Substitutions in a minibinder against a 2-oxoacid dehydrogenase acyltransferase

The starting design is a 64-residue helical minibinder that lays its second helix across the target, a 2-oxoacid dehydrogenase acyltransferase catalytic domain-containing protein from Eubacteriales. All structures and binding outcomes here are computed predictions, with no measurements behind them.

Target sequence: MEIKVKGMRKIISQRMSESWHTSPRVVFTLSVDMTKVQAYLERVNEGVNDKLQKVTLNHVLMKVCAEAMKEYEYVNGSIDDENIILHETINIGLAVAVENGLIVPNVKDIGSKDIKTIAAECNNVVARARENKITMDDITGGTFTISNLGMMGIESFSPIINQPEAAILGVNKITPTPVVIGGEIAVRPMMNLNLVADHRIMDGAYAAGYLRRVKDLLETTE

Starting binder: QFKFDIELIKHLNESEIEQVLIILLNMPDSITEEEFQELYKLIEGKSSSEEKRQYLIRVAEKRQ

Predicted starting complex, target first:
């Protein structure tokens, strides 16, 4: 059976192919001990009944990624035909599957917002995306993207950079895992993070340093 | 209801254009003639411009 590549599928196919051919990338994976993040989420959601006010892992990741960018500003950059742009604000997008494709609404200026504000804004924009009520402002101006496939049981993947952004974070399933801590075996909730970065903008050591900083912030969350 | 902003349309990047086209499939009446013409003009210099143009024309035809 043949299915013709047409319409939106062709638009996506050509953009992704051009991105692959023009953007050299580096891919990094770190496993993160999610013990403290899970405890944090239980605490900050205590007594929260409104679904739109609930803090999720994605919101913690948004905050942590933005905090790490203070030391790694090129991660929040973009590249076009002739320039690298270092953005003044951090606008983190969350990839959302919709009937006819993928859209990436973003939360503006993460670096100035507390976790409850991030959660409320993110939950509302995702709800608007799923209800076909999204605005043009919601999908423009993104500077970094989070793609989370953990609910699908994915243990690791290499997301495609959402050009012209410099990097994208892949988020995976949290799995109870035997690990060694202080010479002893313990079971910890482990999660892989995948960072894909554009090597035209940053080298491997820089991107690895950013991901390690994200890991450290997650593992020391209070 | 999706809401366009003519000044934002003028500066959409490739990813944003793709997202707008996806949105228009679900809300074909959400674009004014002026906004349509600006979007049509914008995609002239973009990758896959003919495929994007044909896609946008087909969306507009479903409104009428």

The binder's N-terminal segment gathers around target M136, helix 2 runs from target N162 past I103 and I139 to N132, and helix 4 rests against target K10 and I11. Each mutant is built on, and compared with, the best design so far, called the current lead. All substitutions are in the binder.

The first mutant combines L8→F and L12→E. L8 in helix 1 packs against target M136, while loop residue L12 grazes target M136 and T140. The mutant ranks far lower, with no reliable binding pose. A bulky ring or a new charge may disturb the packing around the methionine.

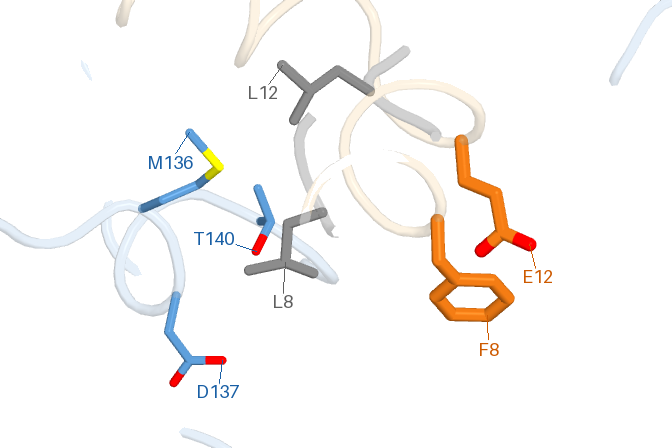
L8→F and L12→E overlaid on the earlier pose near target M136, D137 and T140, with old side chains gray, new ones orange and target residues blue. Here and below, any dashes link polar atoms that lie close in one sampled model; only those that persist from model to model count as bonds in the text.

K3→W and D5→L alter the N-terminal loop, where K3 makes a backbone hydrogen bond with target M136 and D5 only brushes it. The pair is predicted to impair binding, and the model finds no dependable placement. Replacing charges with hydrophobic groups may unsettle the loop.

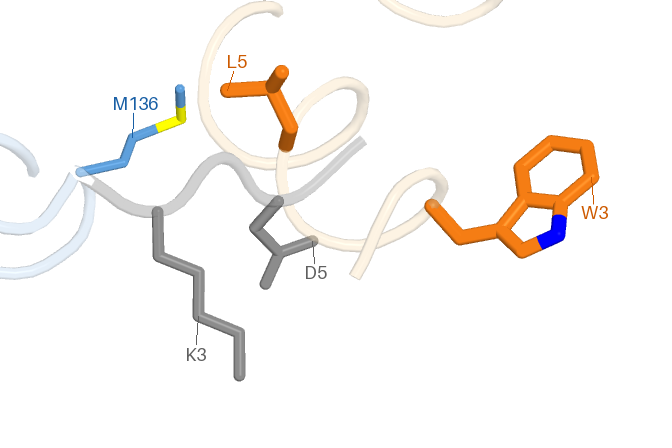
K3→W and D5→L overlaid on the earlier pose beside target M136.

Q19→V and I23→L fall in the middle of helix 2. Q19 packs against target I103, V104 and I139 and hydrogen-bonds to the V104 backbone, while I23 contacts target I134 and I139. The result is a large predicted loss and an uncertain pose. Valine has no side-chain amide to keep that bond, though leucine's different branching may also contribute.

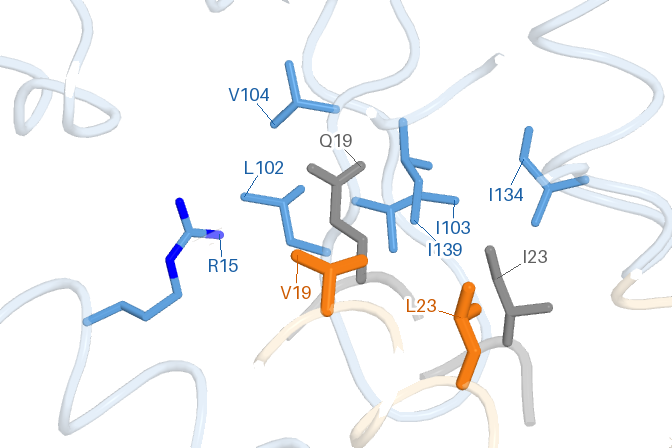
Q19→V and I23→L near target I103, V104, I134 and I139.

N26→F is paired with E51→T. N26 in helix 2 hydrogen-bonds to target N100 and touches N132, and E51 in helix 4 lies against target K10 and I11. This mutant ranks lower and lacks a convincing pose. Phenylalanine may be too large for the space between the target's asparagines, but its effect is not isolated.

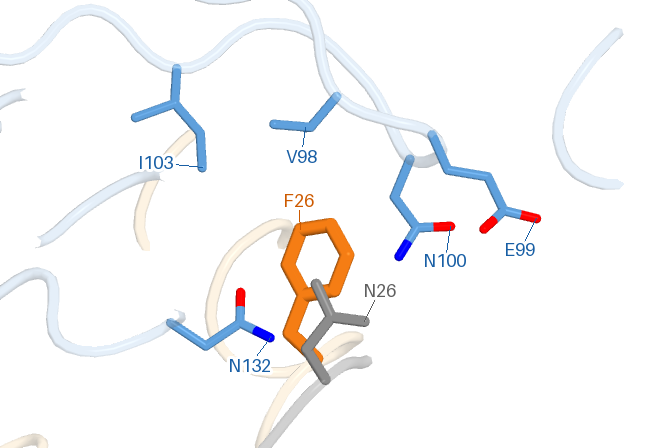
N26→F near target N100, I103 and N132.

Q1→M and E18→K come next. Q1 skims target N132 and K133, while binder E18 in helix 2 packs against target I12 and R15 and forms a salt bridge with the arginine. Predicted binding is essentially unchanged, so the starting design remains the current lead. In a shifted pose, M1 has no lasting contact, and K18 packs against target I11 and R15 and pairs with the target's own E18. One salt bridge may simply compensate for the other.

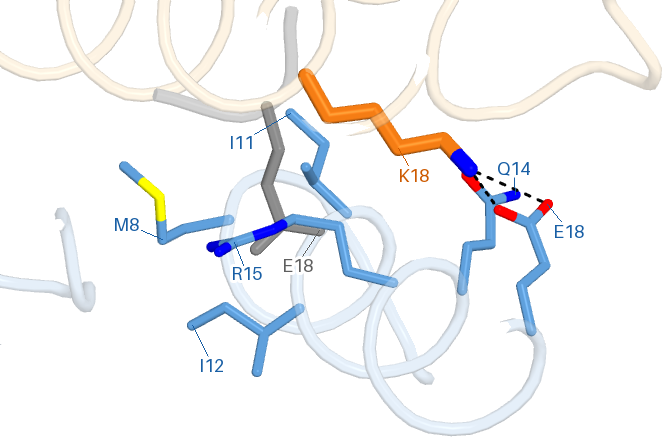
E18→K near target I11, R15 and E18.

S15→N and N26→G sit at opposite ends of helix 2, where S15 hydrogen-bonds to target N162 and N26 to target N100. This mutant ranks higher and becomes the current lead. N15 keeps the bond to target N162 and adds bonds to R15 and the Q163 backbone, while G26 bonds through its backbone to target N132. The pose shifts, bringing binder L25 onto target M8 and I43 onto target I11, and breaking binder E18's salt bridge. The longer amide's reach and the room left by glycine could both help.

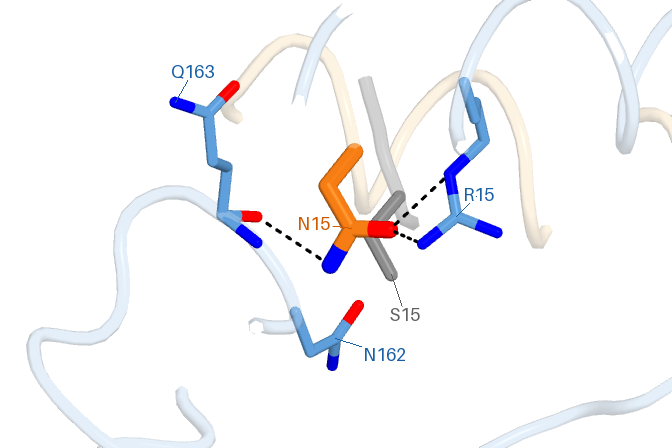
S15→N with target R15, N162 and Q163.

Q1→S and S48→D change residues that have no stable target contact in the current lead. The outcome is a predicted loss. S1 grazes target N132 through I134, and D48 grazes target Q14. The binder's N-terminal loop gains contacts around target M136, but L12, I43 and E44 lose theirs. These faint and offsetting changes do not clearly explain the result.

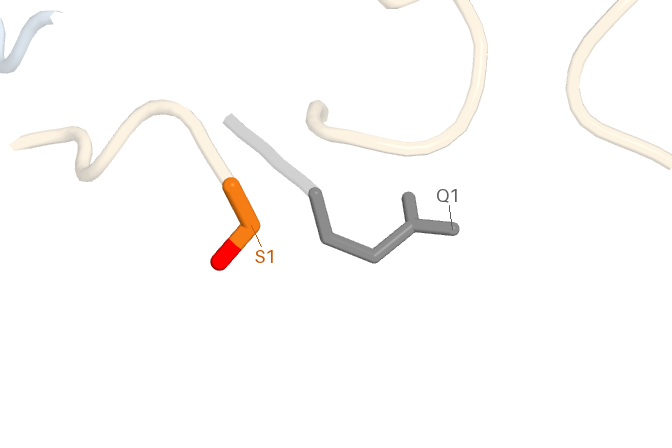
Q1→S, with no target residue close enough to be drawn.

M27→Q is then combined with S48→D. M27, in the loop after helix 2, packs against target N132 and K133, while S48 is free of the target. The mutant ranks lower. Q27 hydrogen-bonds to the target N132 backbone but gives up K133, and the pose shifts, with D48 close to target E18. Lost packing and repulsion between like charges are both plausible costs.

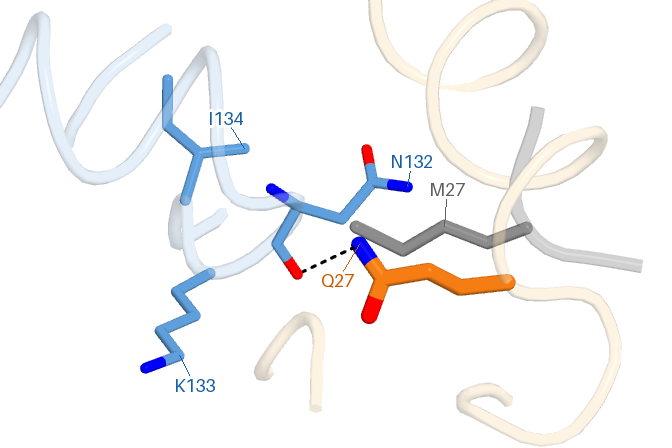
M27→Q beside target N132, K133 and I134.

L8→I and Q19→L replace the leucine resting on target M136 and the glutamine that bonds to the target V104 backbone and touches I139. They are predicted to impair binding severely, and no trustworthy pose emerges. Leucine is close to glutamine in size but cannot satisfy a backbone polar group. Isoleucine's branching near the main chain may also suit helix 1 poorly.

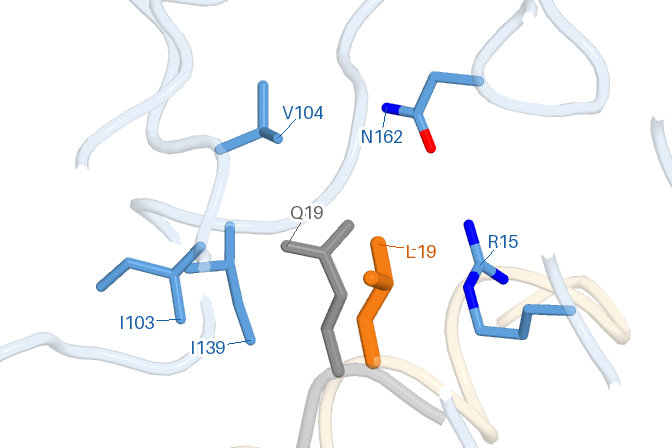
Q19→L near target I103, V104 and I139.

L8→N and M27→H put polar groups in place of the residues packing on target M136 and on target N132 and K133, respectively. A predicted loss follows. N8 has no consistent target contact. H27 hydrogen-bonds to target N132 but leaves K133, and binder N15 loses its bond to target R15. The new hydrogen bonds apparently do not repay what is surrendered.

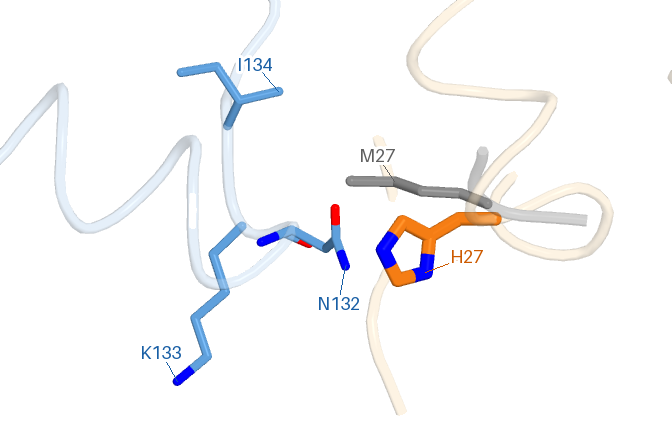
M27→H beside target N132, K133 and I134.

F4→L and Q19→N shorten a loop residue that lightly touches target M136 and the glutamine bonded to the target V104 backbone. The mutant ranks far lower, and its placement is unresolved. Asparagine keeps the amide but is a carbon shorter, so reach may matter as much as polarity. F4 could also be supporting the binder's own fold.

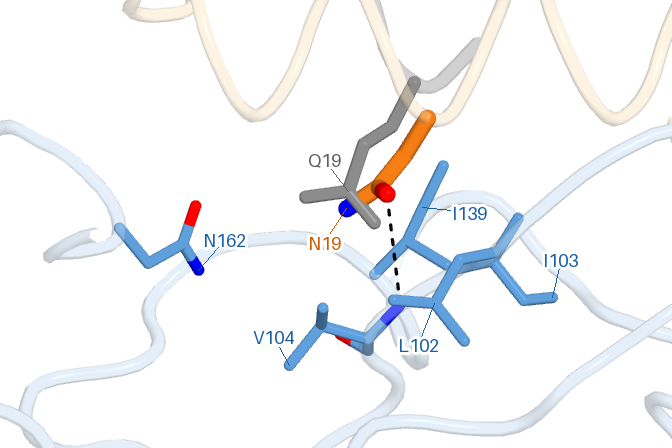
Q19→N near target I103, V104 and I139.

K3→E and L12→M both lie in loops, with K3 now only brushing target M136 and L12 packing against target T140. The pair is predicted to improve binding and is carried forward in the current lead. E3 remains marginal, whereas M12 packs against target M136. The longer, flexible methionine plausibly fits that hydrophobic surface better, although the charge reversal may contribute.

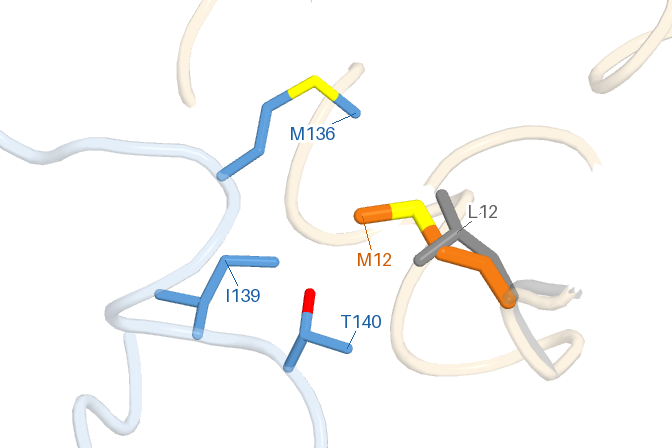
L12→M near target M136, I139 and T140.

M27→Q and S48→D return on this background, where M27 still contacts target N132 and K133 and S48 has no steady partner. This time the predicted loss is large. Q27 again gains the target N132 backbone and loses K133, while binder L8 leaves target D137 and N13 leaves target P164. D48 makes no persistent contact, so repulsion from target E18 cannot readily explain both results. The lost methionine packing fits both, but aspartate could also affect the binder's own loop.

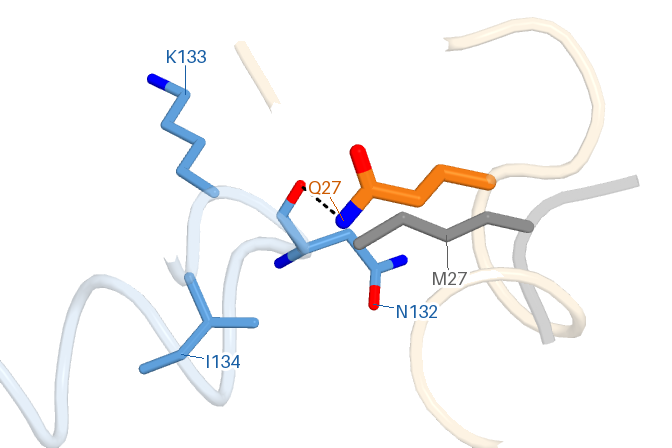
M27→Q with target N132, K133 and I134.

L8→H and I23→F introduce rings where L8 packs against target M136 and D137, and I23 against target I134 and I139. The mutant ranks far lower, with no well-defined pose. Both sites may depend on a particular aliphatic shape, consistent with the other substitutions tried there.

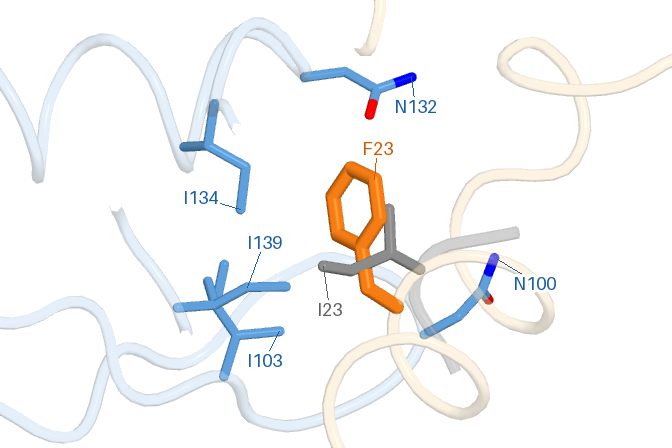
I23→F near target I103, I134 and I139.

N13→I and E16→Y lie around the start of helix 2. N13 touches target P164, while E16 packs against target T140 and hydrogen-bonds to the G141 backbone. A large predicted loss results, without a credible pose. Tyrosine is unlikely to reproduce the carboxylate's bonding geometry, and isoleucine may be a poor fit for the turn into the helix.

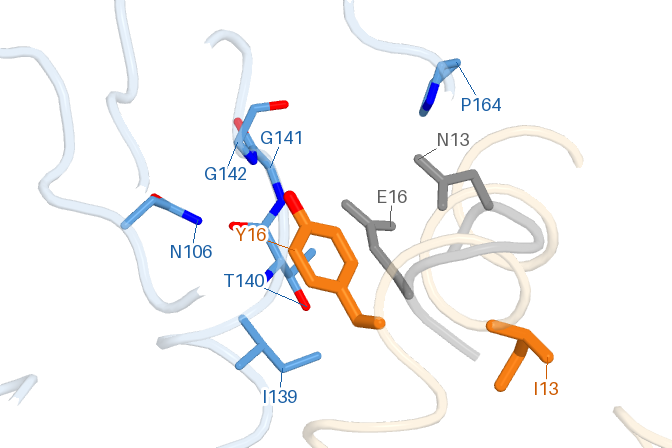
E16→Y and N13→I overlaid on the earlier pose near target T140, G141 and P164.

E18→I and L25→R both change helix 2. Binder E18 packs against target R15 without a salt bridge, and L25 contacts target G7 and M8. This mutant ranks higher and becomes the current lead. I18 packs against both target I11 and R15, R25 lies against target N100, and binder Q19 regains contact with target I103. Isoleucine probably suits the nonpolar surface of I11 and the arginine's stem, while R25 may suit the more polar edge. Their contributions are not separated.

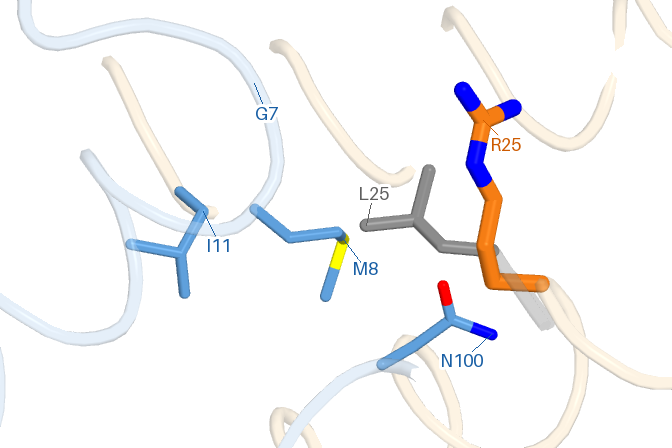
L25→R near target G7, M8, I11 and N100.

This design is the overall best. It carries K3→E, L12→M, S15→N, E18→I, L25→R and N26→G, ranks far higher than the start, and has a confidently predicted interface.

Final binder: QFEFDIELIKHMNENEIIQVLIILRGMPDSITEEEFQELYKLIEGKSSSEEKRQYLIRVAEKRQ

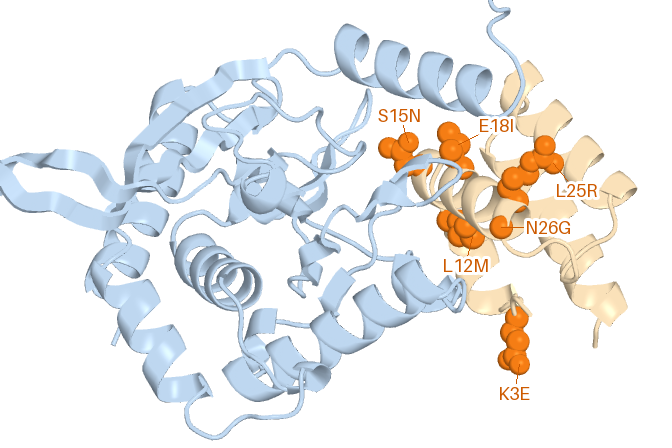
The final complex, with the target pale blue, the binder pale orange and side chains that differ from the start as orange spheres.

For this target, the predictions favor hydrophobic packing held in register by hydrogen bonds to its backbone, although paired substitutions make every single-position preference an inference. On the polar side, binder Q19 reaches the target V104 backbone, E16 the G141 backbone, and N15 the Q163 backbone along with R15 and N162. On the nonpolar side, binder F2, L8, I9 and M12 surround target M136, I22 and I23 cover the patch around target I103, and M27 lies along target N132 and K133. Helix 3 adds Y40 and I43 against target I11, and a salt bridge from E44 to target K10.

The predictions also favor a small residue at binder position 26, arginine at 25 and isoleucine at 18, where a salt bridge appears dispensable. They weigh against shortening Q19 or removing its amide, reshaping L8 or I23, placing a large ring at 16 or 26, making position 27 polar and putting aspartate at 48.